# Shaping a Minibinder Against CheW

A leucine set among the prolines of a surface loop marks this site on CheW, a bacterial chemotaxis protein. An 85-residue helical minibinder was modified against this target step by step, and each variant was compared with the best design so far, called the reference. All structures and outcomes described here are a model's predictions, plausible but untested by measurement.

Target sequence: MSTSRQYCTFLINHLLMGIDVLEVQEVIRGRPLTPVPLAPDAVHGLINLRGQIVTAVDLRRRLALPGRAPEAPTMLIVVRLGAEVAALIADDIGDVLEVDTASFELPPETLSPAAQHLIIGVQKLPQRLLHILDAARCADVAA

Starting binder sequence: SKKMIIKNFKKRLVYSMIGIREQLKDIKDPEEFAKQINRALSIVYRLVGGYPEKRGILPPFEEVMEKVAAVASKSNEALLALLNQ

Backbone model:
């Protein structure tokens, strides 16, 4: 029985987030995209990943957090969800961390409803919390 | 209103596919281009009108794929013509 998990970590509005590393296909720099007019606010647009069109989801919007500064650099966390692929837009990338699952706690009750929907738990680290995201819920922005 | 929902759906679909054609312009194999256009159209449909609560209002997914995919593979002009129908 495994007592640890590995997370691909990244920053969203100074919060440390993590997604199970097994769900991450790759991490790349932010790039120009095709906007979808009148799409849900969280859909930043569509991008071409080596000839494949993929949805780019703005995690700040999904988490109901303030927008980032204009022209601030971004990173794309490309997640594989079964047969589908989506890109999650983050502010910056962190390390891959291995954490003890015994330190897993439910999300704080003070989180916004949007955050409570997407953050399935937290892992306590020496100097901060790692917020664990459900990748599938993050990518599920459409009907 | 149902009429406005359908009108917005057509706009979102057409303008999104025009942008996608530009992103895919370097694909020279016609079969690969059509494949990626079909994949993109499927994604756009889901984003702009495929939500279950709107399903009884908008054209079904299969009808949209059959009617629009060939148009989207042809040209931007063919796509824009859908707005005048």
């Amino acid at each position: 029985m495994s007592t640890s998990r590995q997370y691909c970590t990244f920053l969203i509005n100074h919060l440390l987030m993590g997604i199970d590393v097994l769900e991450v296909q790759e991490v790349i720099r932010g790039r120009p995209l095709t906007p979808v007019p009148l799409a849900p606010d969280a859909v930043h647009g569509l991008i071409n990943l080596r000839g494949q069109i993929v949805t780019a989801v703005d995690l700040r919007r999904r988490l109901a957090l303030p927008g980032r500064a204009p022209e601030a650099p971004t990173m794309l966390i490309v997640v594989r969800l079964g047969a589908e692929v989506a890109a999650l837009i983050a502010d910056d990338i962190g390390d891959v961390l291995e954490v003890d699952t015994a330190s897993f706690e439910l999300p704080p009750e003070t989180l916004s409803p949007a955050a409570q929907h997407l953050i399935i738990g937290v892992q306590k680290l020496p100097q901060r919390l790692l917020h664990i995201l459900d990748a599938a819920r993050c990518a599920d922005v459409a009907a | 209103s149902k009429k406005m929902i359908i009108k917005n759906f057509k706009k979102r679909l057409v303008y999104s596919m025009i942008g996608i054609r530009e992103q895919l312009k370097d694909i020279k194999d016609p079969e690969e281009f059509a494949k990626q256009i079909n994949r993109a159209l499927s994604i756009v449909y889901r984003l702009v009108g495929g939500y279950p609560e709107k399903r009884g209002i908008l054209p079904p997914f299969e009808e949209v794929m059959e009617k629009v995919a060939a148009v989207a593979s042809k040209s931007n002009e063919a796509l824009l013509a859908l707005l005048n129908q």

Substitutions always refer to the binder.

## Step 1: p.Gln23Tyr

The starting design had no reliable placement on CheW, so Gln23, in helix 1, had no assignable partners. Replacing it with tyrosine weakened predicted binding. The variant's placement was also uncertain, leaving the loss unexplained.

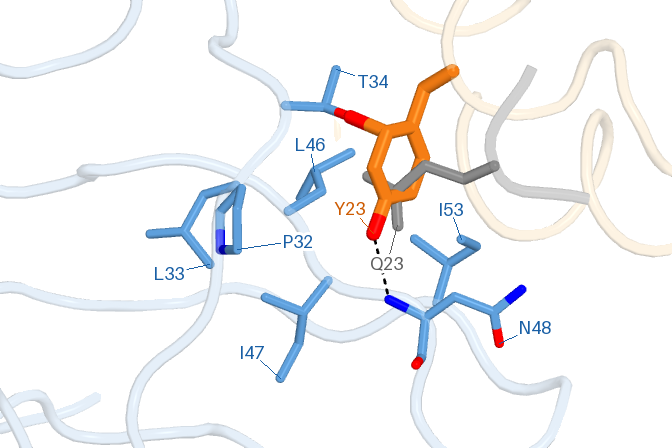
The p.Gln23Tyr substitution near target Thr34, Leu46 and Asn48, with the old side chain gray, the new one orange and target residues blue. Only one of the repeated predictions is pictured each time, with dashes for its possible hydrogen bonds; the text goes by what most predictions agree on, which may be fewer bonds.

## Step 2: p.Arg12Met + p.Leu24His + p.Tyr51Phe

Arg12 and Leu24 in helix 1 changed together with Tyr51 in helix 2, none having defined contacts. Predicted binding was weaker. No dependable interface emerged, and no single substitution could be blamed.

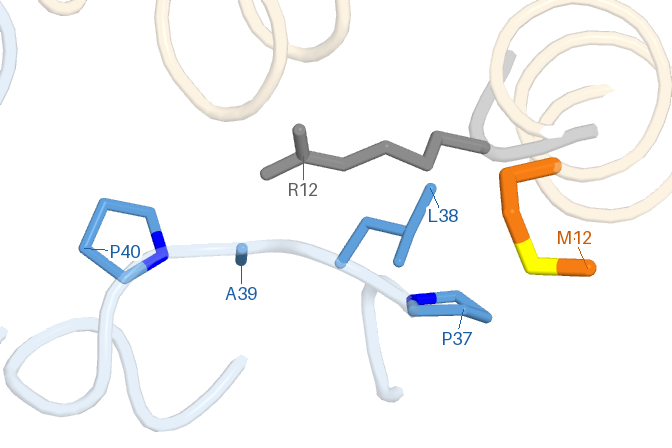
The p.Arg12Met substitution beside target Pro37, Leu38, Ala39 and Pro40.

## Step 3: p.Gly49Ser

Serine added a small polar side chain at Gly49, a helix 2 residue without known partners. Predicted binding stayed about the same. The complex remained ill-defined, and the substitution was not kept.

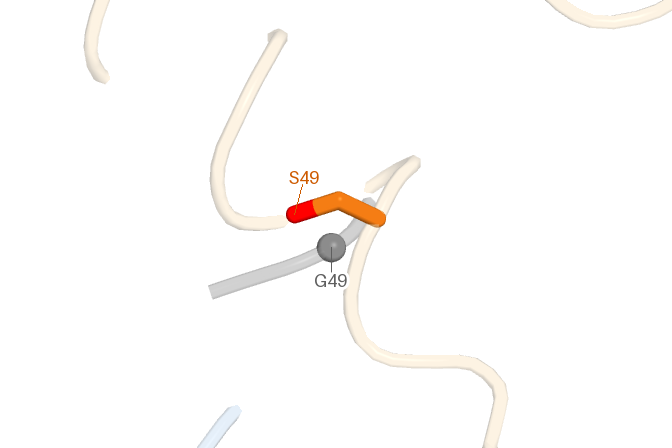
The p.Gly49Ser substitution, with no target residue close enough to be drawn.

## Step 4: p.Gln23Asn + p.Arg39Phe + p.Tyr51Trp

This step shortened the amide at position 23 and put large hydrophobic rings at two helix 2 positions, all without established contacts. There was little change in predicted binding. The binder still lacked a clear placement, and the starting design remained the reference.

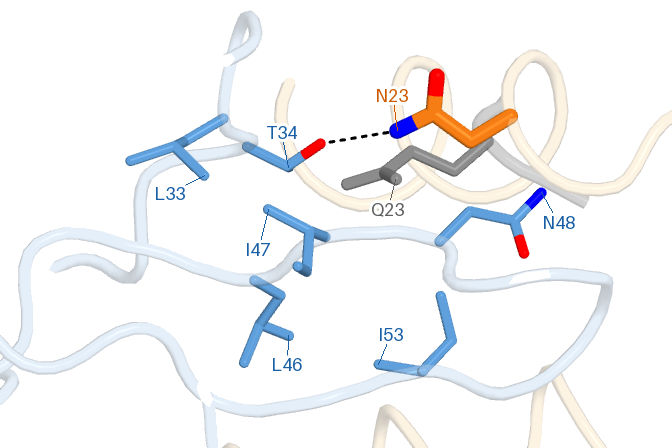
The p.Gln23Asn substitution near target Thr34, Leu46, Ile47 and Asn48.

## Step 5: p.Arg12Asn + p.Arg39Pro + p.Tyr51Val

Two arginines and a tyrosine, their partners still unknown, gave way to smaller residues. Weaker predicted binding followed. Proline lacks the backbone NH that a helix uses for hydrogen bonding and may have disturbed helix 2, but there was no reliable complex to interpret.

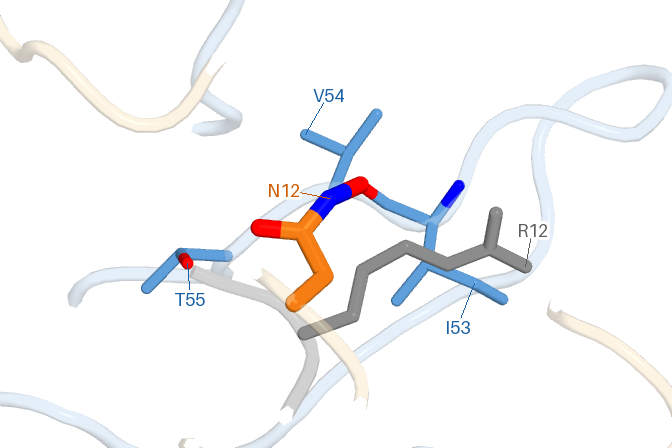
The p.Arg12Asn substitution near target Ile53, Val54 and Thr55, with the old binder overlaid on the new pose.

## Step 6: p.Ser16Phe

Phenylalanine replaced Ser16, a small polar residue in helix 1 with no assignable contacts. Predicted binding became much stronger, and the variant became the reference.

The binder now had a defined position, with Phe16 resting against target Thr34, Pro35, Val36 and Pro37 in the loop and Leu46 in a strand. Prolines and aliphatic side chains offer a nonpolar surface that an aromatic ring can cover and serine cannot. Burying this patch probably anchored the binder.

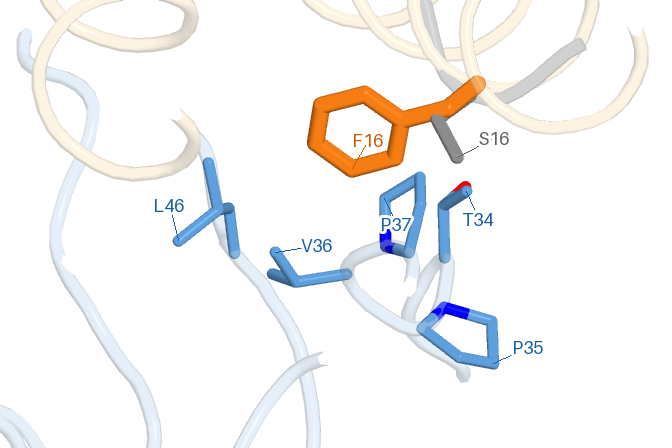
The p.Ser16Phe substitution beside target Thr34 to Pro37 and Leu46, with the old binder overlaid on the new pose.

## Step 7: p.Phe16Ser + p.Arg46Pro + p.Ser73Pro

Phe16, which covered the target's loop and Leu46, reverted to serine. Prolines also replaced binder Arg46 in helix 2 and Ser73 in helix 3, neither in steady contact with CheW. Predicted binding was far weaker, and the defined placement disappeared. Both the missing ring and disrupted helices could have contributed.

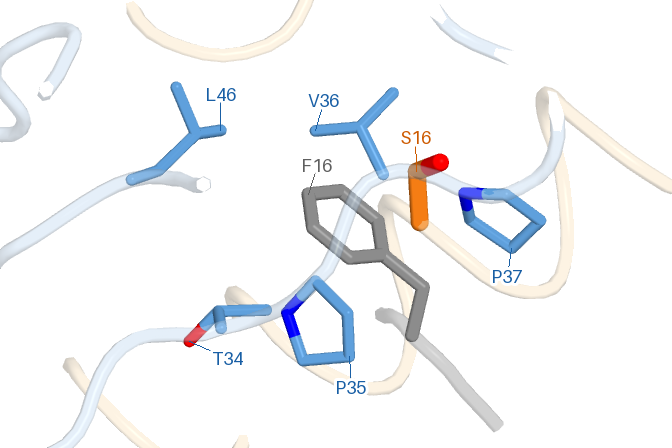
The p.Phe16Ser substitution beside target Thr34, Pro35, Val36, Pro37 and Leu46.

## Step 8: p.Gln23Thr + p.Arg39His + p.Ile43Gln

In the reference, Gln23 hydrogen-bonded to the backbone of target Leu46 and Asn48. Arg39 lay against target Ile53, bonded to its backbone and formed a salt bridge with target Glu84, while Ile43 in helix 2 touched target Leu46. Substituting all three weakened predicted binding.

Thr23 retained only a bond from its own backbone to target Asn48. His39 kept the Ile53 contacts without the salt bridge, and Gln43 traded its nonpolar contact for a hydrogen bond to target Thr55. The new bond apparently did not repay the losses, whose individual costs could not be separated.

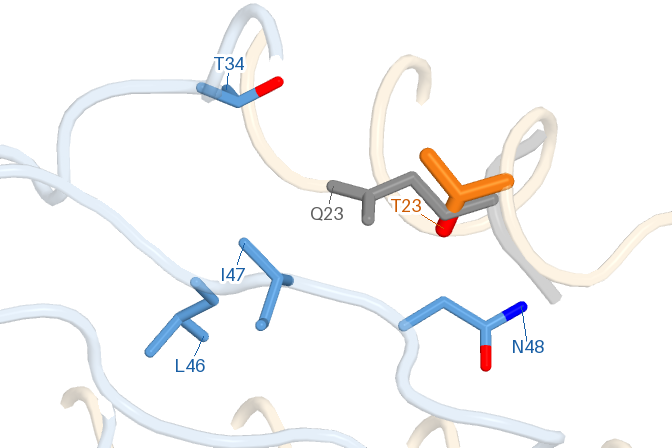
The p.Gln23Thr substitution beside target Thr34, Leu46, Ile47 and Asn48.

## Step 9: p.Phe16Ser + p.Gln23Phe + p.Gln36Trp

These substitutions removed the Phe16 ring from the target loop and the Gln23 amide from the target strand. They also replaced Gln36 in helix 2, which touched target Gly51 and Gln52 and bonded to the Ile53 backbone. The result was much weaker predicted binding, with no reliable placement. As in step 7, losing Phe16 was a plausible cause, although exchanging two hydrogen-bonding amides for bulky rings may also have mattered.

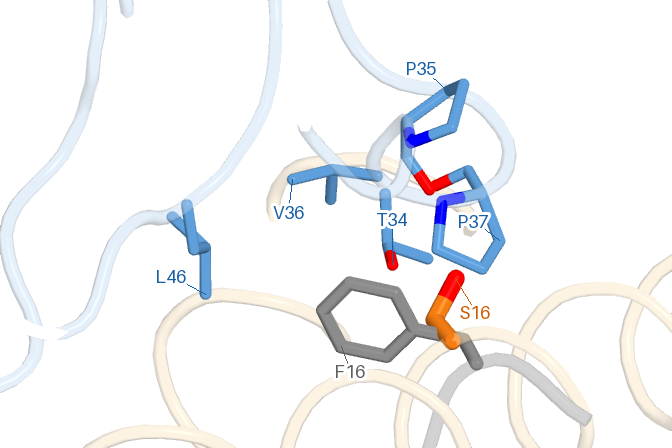
The p.Phe16Ser substitution near target Thr34 to Pro37 and Leu46, with the variant overlaid on the earlier design's pose.

## Step 10: p.Leu47Tyr

Leu47 in helix 2, which contacted target Val43, became tyrosine. This strengthened predicted binding greatly, and Tyr47 joined Phe16 in the reference.

Tyrosine reached target Leu38, Ala39, Pro40 and Ala143 and hydrogen-bonded to the Val141 backbone. Elsewhere, binder Gln23 gained contact with target Ile47 and binder Val44 with target Pro37, while binder Arg12 loosened from Pro37. A longer side chain with a polar tip probably helped by bridging the proline-rich loop and the target's C-terminal segment.

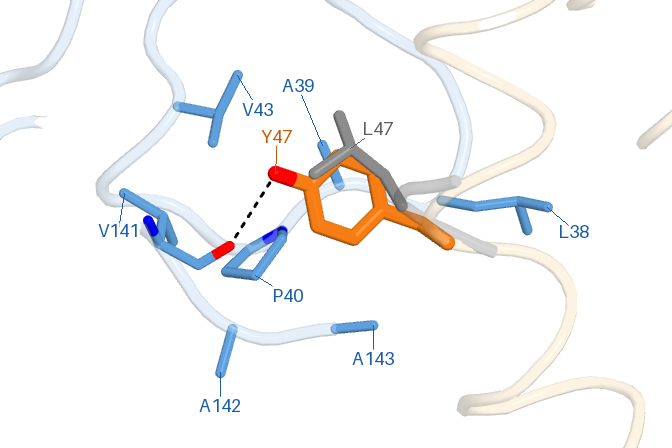
The p.Leu47Tyr substitution among target Leu38, Ala39, Pro40, Val43, Val141 and Ala143.

## Step 11: p.Gln23His

Histidine replaced Gln23, which now touched target Ile47 and hydrogen-bonded to target Thr34 and the backbone of Leu46 and Asn48. Predicted binding was much weaker.

His23 preserved the Thr34 bond and the bond from its own backbone to Asn48, but lost the Ile47 contact and the side-chain bonds to the strand. Binder Phe16 also lost target Val36, while binder Tyr51 gained target Leu38. Glutamine's flexible amide can donate and accept hydrogen bonds simultaneously, and the rigid imidazole probably could not match its geometry.

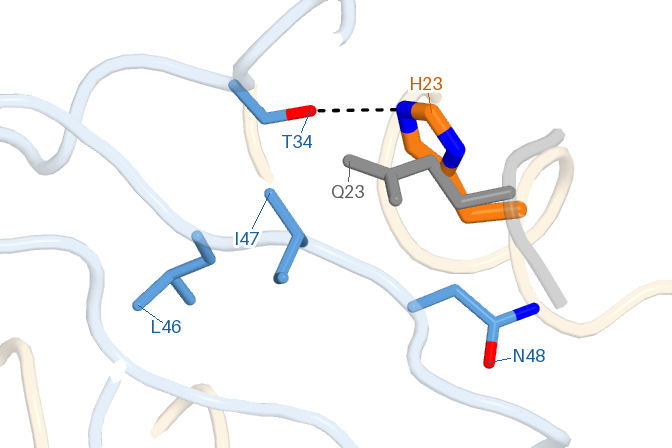
The p.Gln23His substitution beside target Thr34, Leu46, Ile47 and Asn48.

## Step 12: p.Gln23Val

The same glutamine, with its bonds to the target loop and strand, was changed to valine. Predicted binding weakened sharply, and the binder could no longer be placed reliably. Valine's short side chain cannot form hydrogen bonds, which suggested that Phe16 and Tyr47 needed support from position 23.

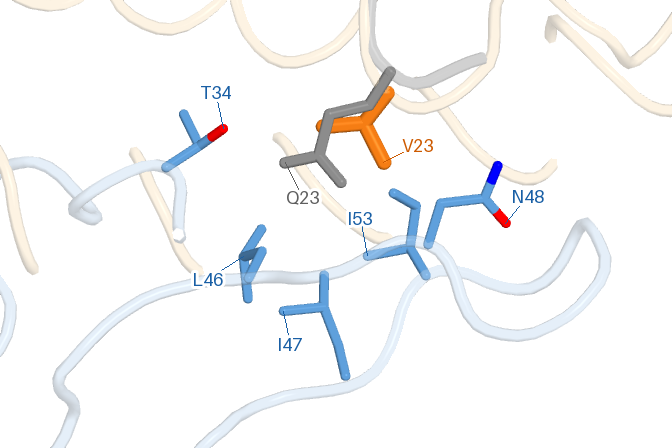
The p.Gln23Val substitution near target Thr34, Leu46 and Asn48, with the variant overlaid on the earlier design's pose.

## Step 13: p.Arg39Lys

Arg39, lying against target Ile53 and bonded to its backbone, became lysine. Predicted binding was essentially unchanged, so the reference stood. Lys39 kept both interactions and formed a salt bridge with target Glu84, while binder Arg12 regained target Pro37. Either long, positively charged side chain seemed adequate here, and the extra contacts brought no evident benefit.

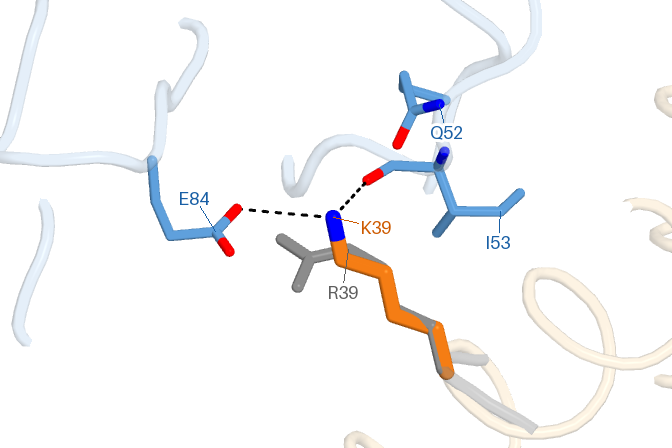
The p.Arg39Lys substitution beside target Gln52, Ile53 and Glu84.

## Step 14: p.Ile43Phe

Phenylalanine was introduced at Ile43, which rested on target Leu46. The variant showed weaker predicted binding.

Phe43 touched both Leu46 and Ile53 of the target. However, binder Tyr47 lost its bond to target Val141 and its contact with Ala143, and binder Val48 parted from target Leu38. The larger ring probably gained local contact at the expense of its neighbors' fit.

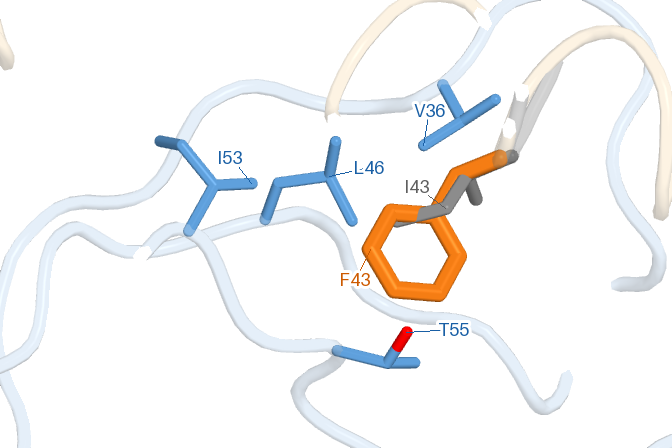
The p.Ile43Phe substitution among target Val36, Leu46, Ile53 and Thr55.

## Step 15: p.Ile20Leu + p.Tyr47Met + p.Val48Asn

Before this step, Ile20 in helix 1 contacted target Thr34, Leu46 and Ile53, Tyr47 bridged the target's loop and C-terminal segment, and Val48 in helix 2 touched target Leu38. With all three replaced, predicted binding was far weaker.

Leu20 retained only Ile53, Met47 met target Val36 instead of tyrosine's partners, and Asn48 merely grazed Leu38. Binder Ala40 and Val44 gained contacts with target Ile53 and Val36, respectively. The widespread loss of nonpolar contact probably outweighed these gains, though no substitution was isolated.

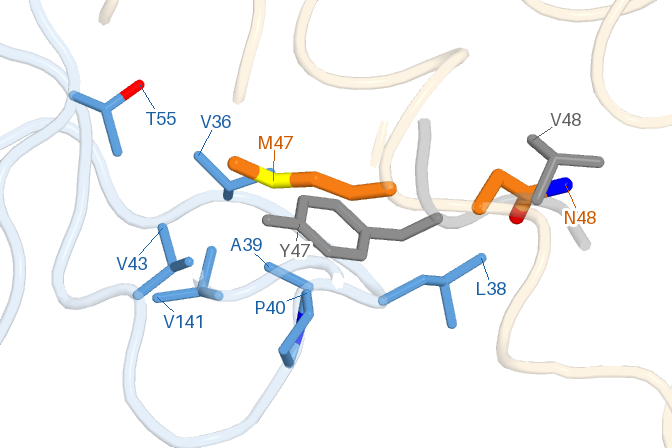
The p.Tyr47Met + p.Val48Asn substitutions near target Val36, Leu38, Pro40 and Val141.

## Step 16: p.Arg12Gln + p.Arg39Lys + p.Pro52Phe

Arg12 only brushed target Pro37, Arg39 engaged target Ile53, and Pro52 in helix 2 lay against target Leu38. Changing them together gave stronger predicted binding, and all three substitutions entered the reference.

Gln12 settled against Pro37, Lys39 kept the Ile53 interactions, and Phe52 contacted Leu38. Binder Glu32 and Gln36 gained hydrogen bonds to target Gln52. Binder Tyr47 left target Leu38 and Ala39 and now rested against Val141, while binder Val44 lost target Pro37. Because p.Arg39Lys alone had made little difference, the gain probably involved Gln12, Phe52 or the combination.

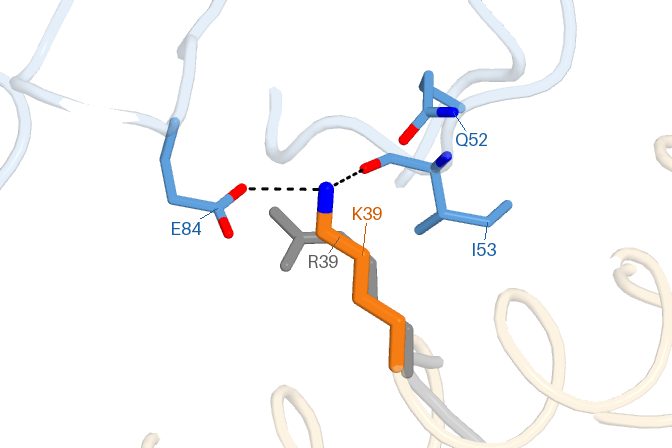
The p.Arg39Lys substitution near target Gln52, Ile53 and Glu84.

## Step 17: p.Tyr47Phe

This substitution removed the hydroxyl of Tyr47, which now contacted target Val43 and Val141. Predicted binding became weaker.

Phe47 kept both partners and added target Pro40 and Thr55, while binder Val48 lost target Ala39. The hydroxyl may have helped position the ring, but it made no evident hydrogen bond to CheW in this reference, so the contacts did not fully explain the result.

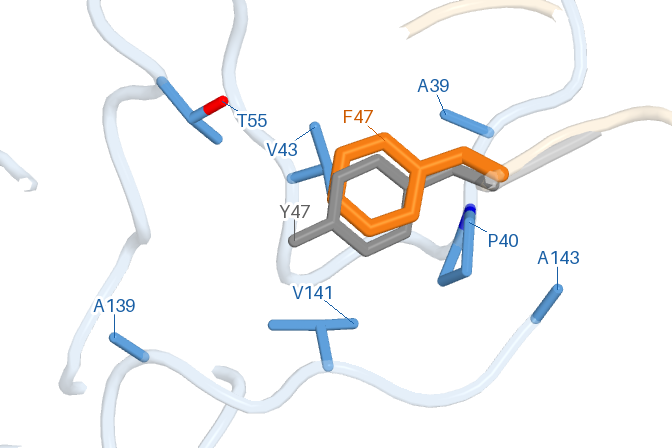
The p.Tyr47Phe substitution among target Pro40, Val43, Thr55 and Val141.

## The resulting design

The best design came from step 16 and carried p.Arg12Gln + p.Ser16Phe + p.Arg39Lys + p.Leu47Tyr + p.Pro52Phe. Its predicted binding was far stronger than that of the starting design, and its interface was modelled with confidence.

Final binder sequence: SKKMIIKNFKKQLVYFMIGIREQLKDIKDPEEFAKQINKALSIVYRYVGGYFEKRGILPPFEEVMEKVAAVASKSNEALLALLNQ

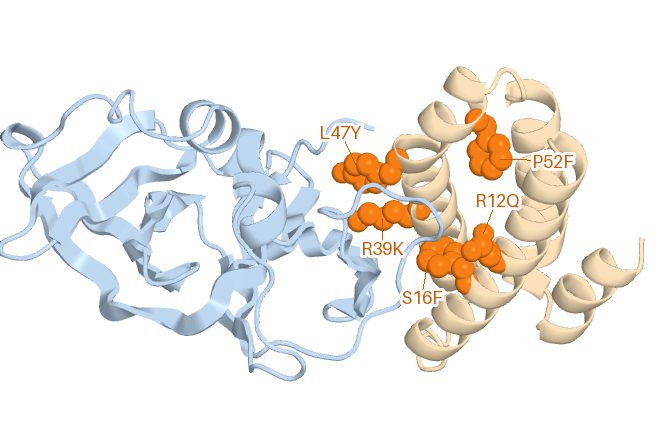
The final complex, with the target pale blue, the binder pale orange and side chains that differ from the start as orange spheres.

## What CheW wants from a binder

The predictions favored two aromatic anchors supported by a well-placed amide. Phenylalanine at binder position 16 covered the target's proline-rich loop and Leu46. Tyrosine at position 47 reached target Val141 and outperformed both leucine and phenylalanine. Glutamine at position 23 bonded to the target's strand backbone, and once the binder had a defined placement, every variant replacing it had weaker predicted binding.

Around these, the favored design placed nonpolar binder residues Ile20, Leu24 and Ile43 over the target's Leu46 and Ile53 surface, and binder Val48, Tyr51 and Phe52 around target Leu38. Binder Gln36 and Lys39 bonded to the target's Ile53 backbone, with arginine serving about as well at position 39. Binder Arg46 paired with target Asp140, although its contribution was never isolated.

The predictions disfavored removing either anchor, replacing Gln23 with histidine or valine, and enlarging Ile43 to phenylalanine. New helical prolines appeared only in variants with weaker predicted binding, though always alongside other substitutions. Extra contacts at one position did not ensure a predicted gain, especially when neighboring residues lost theirs.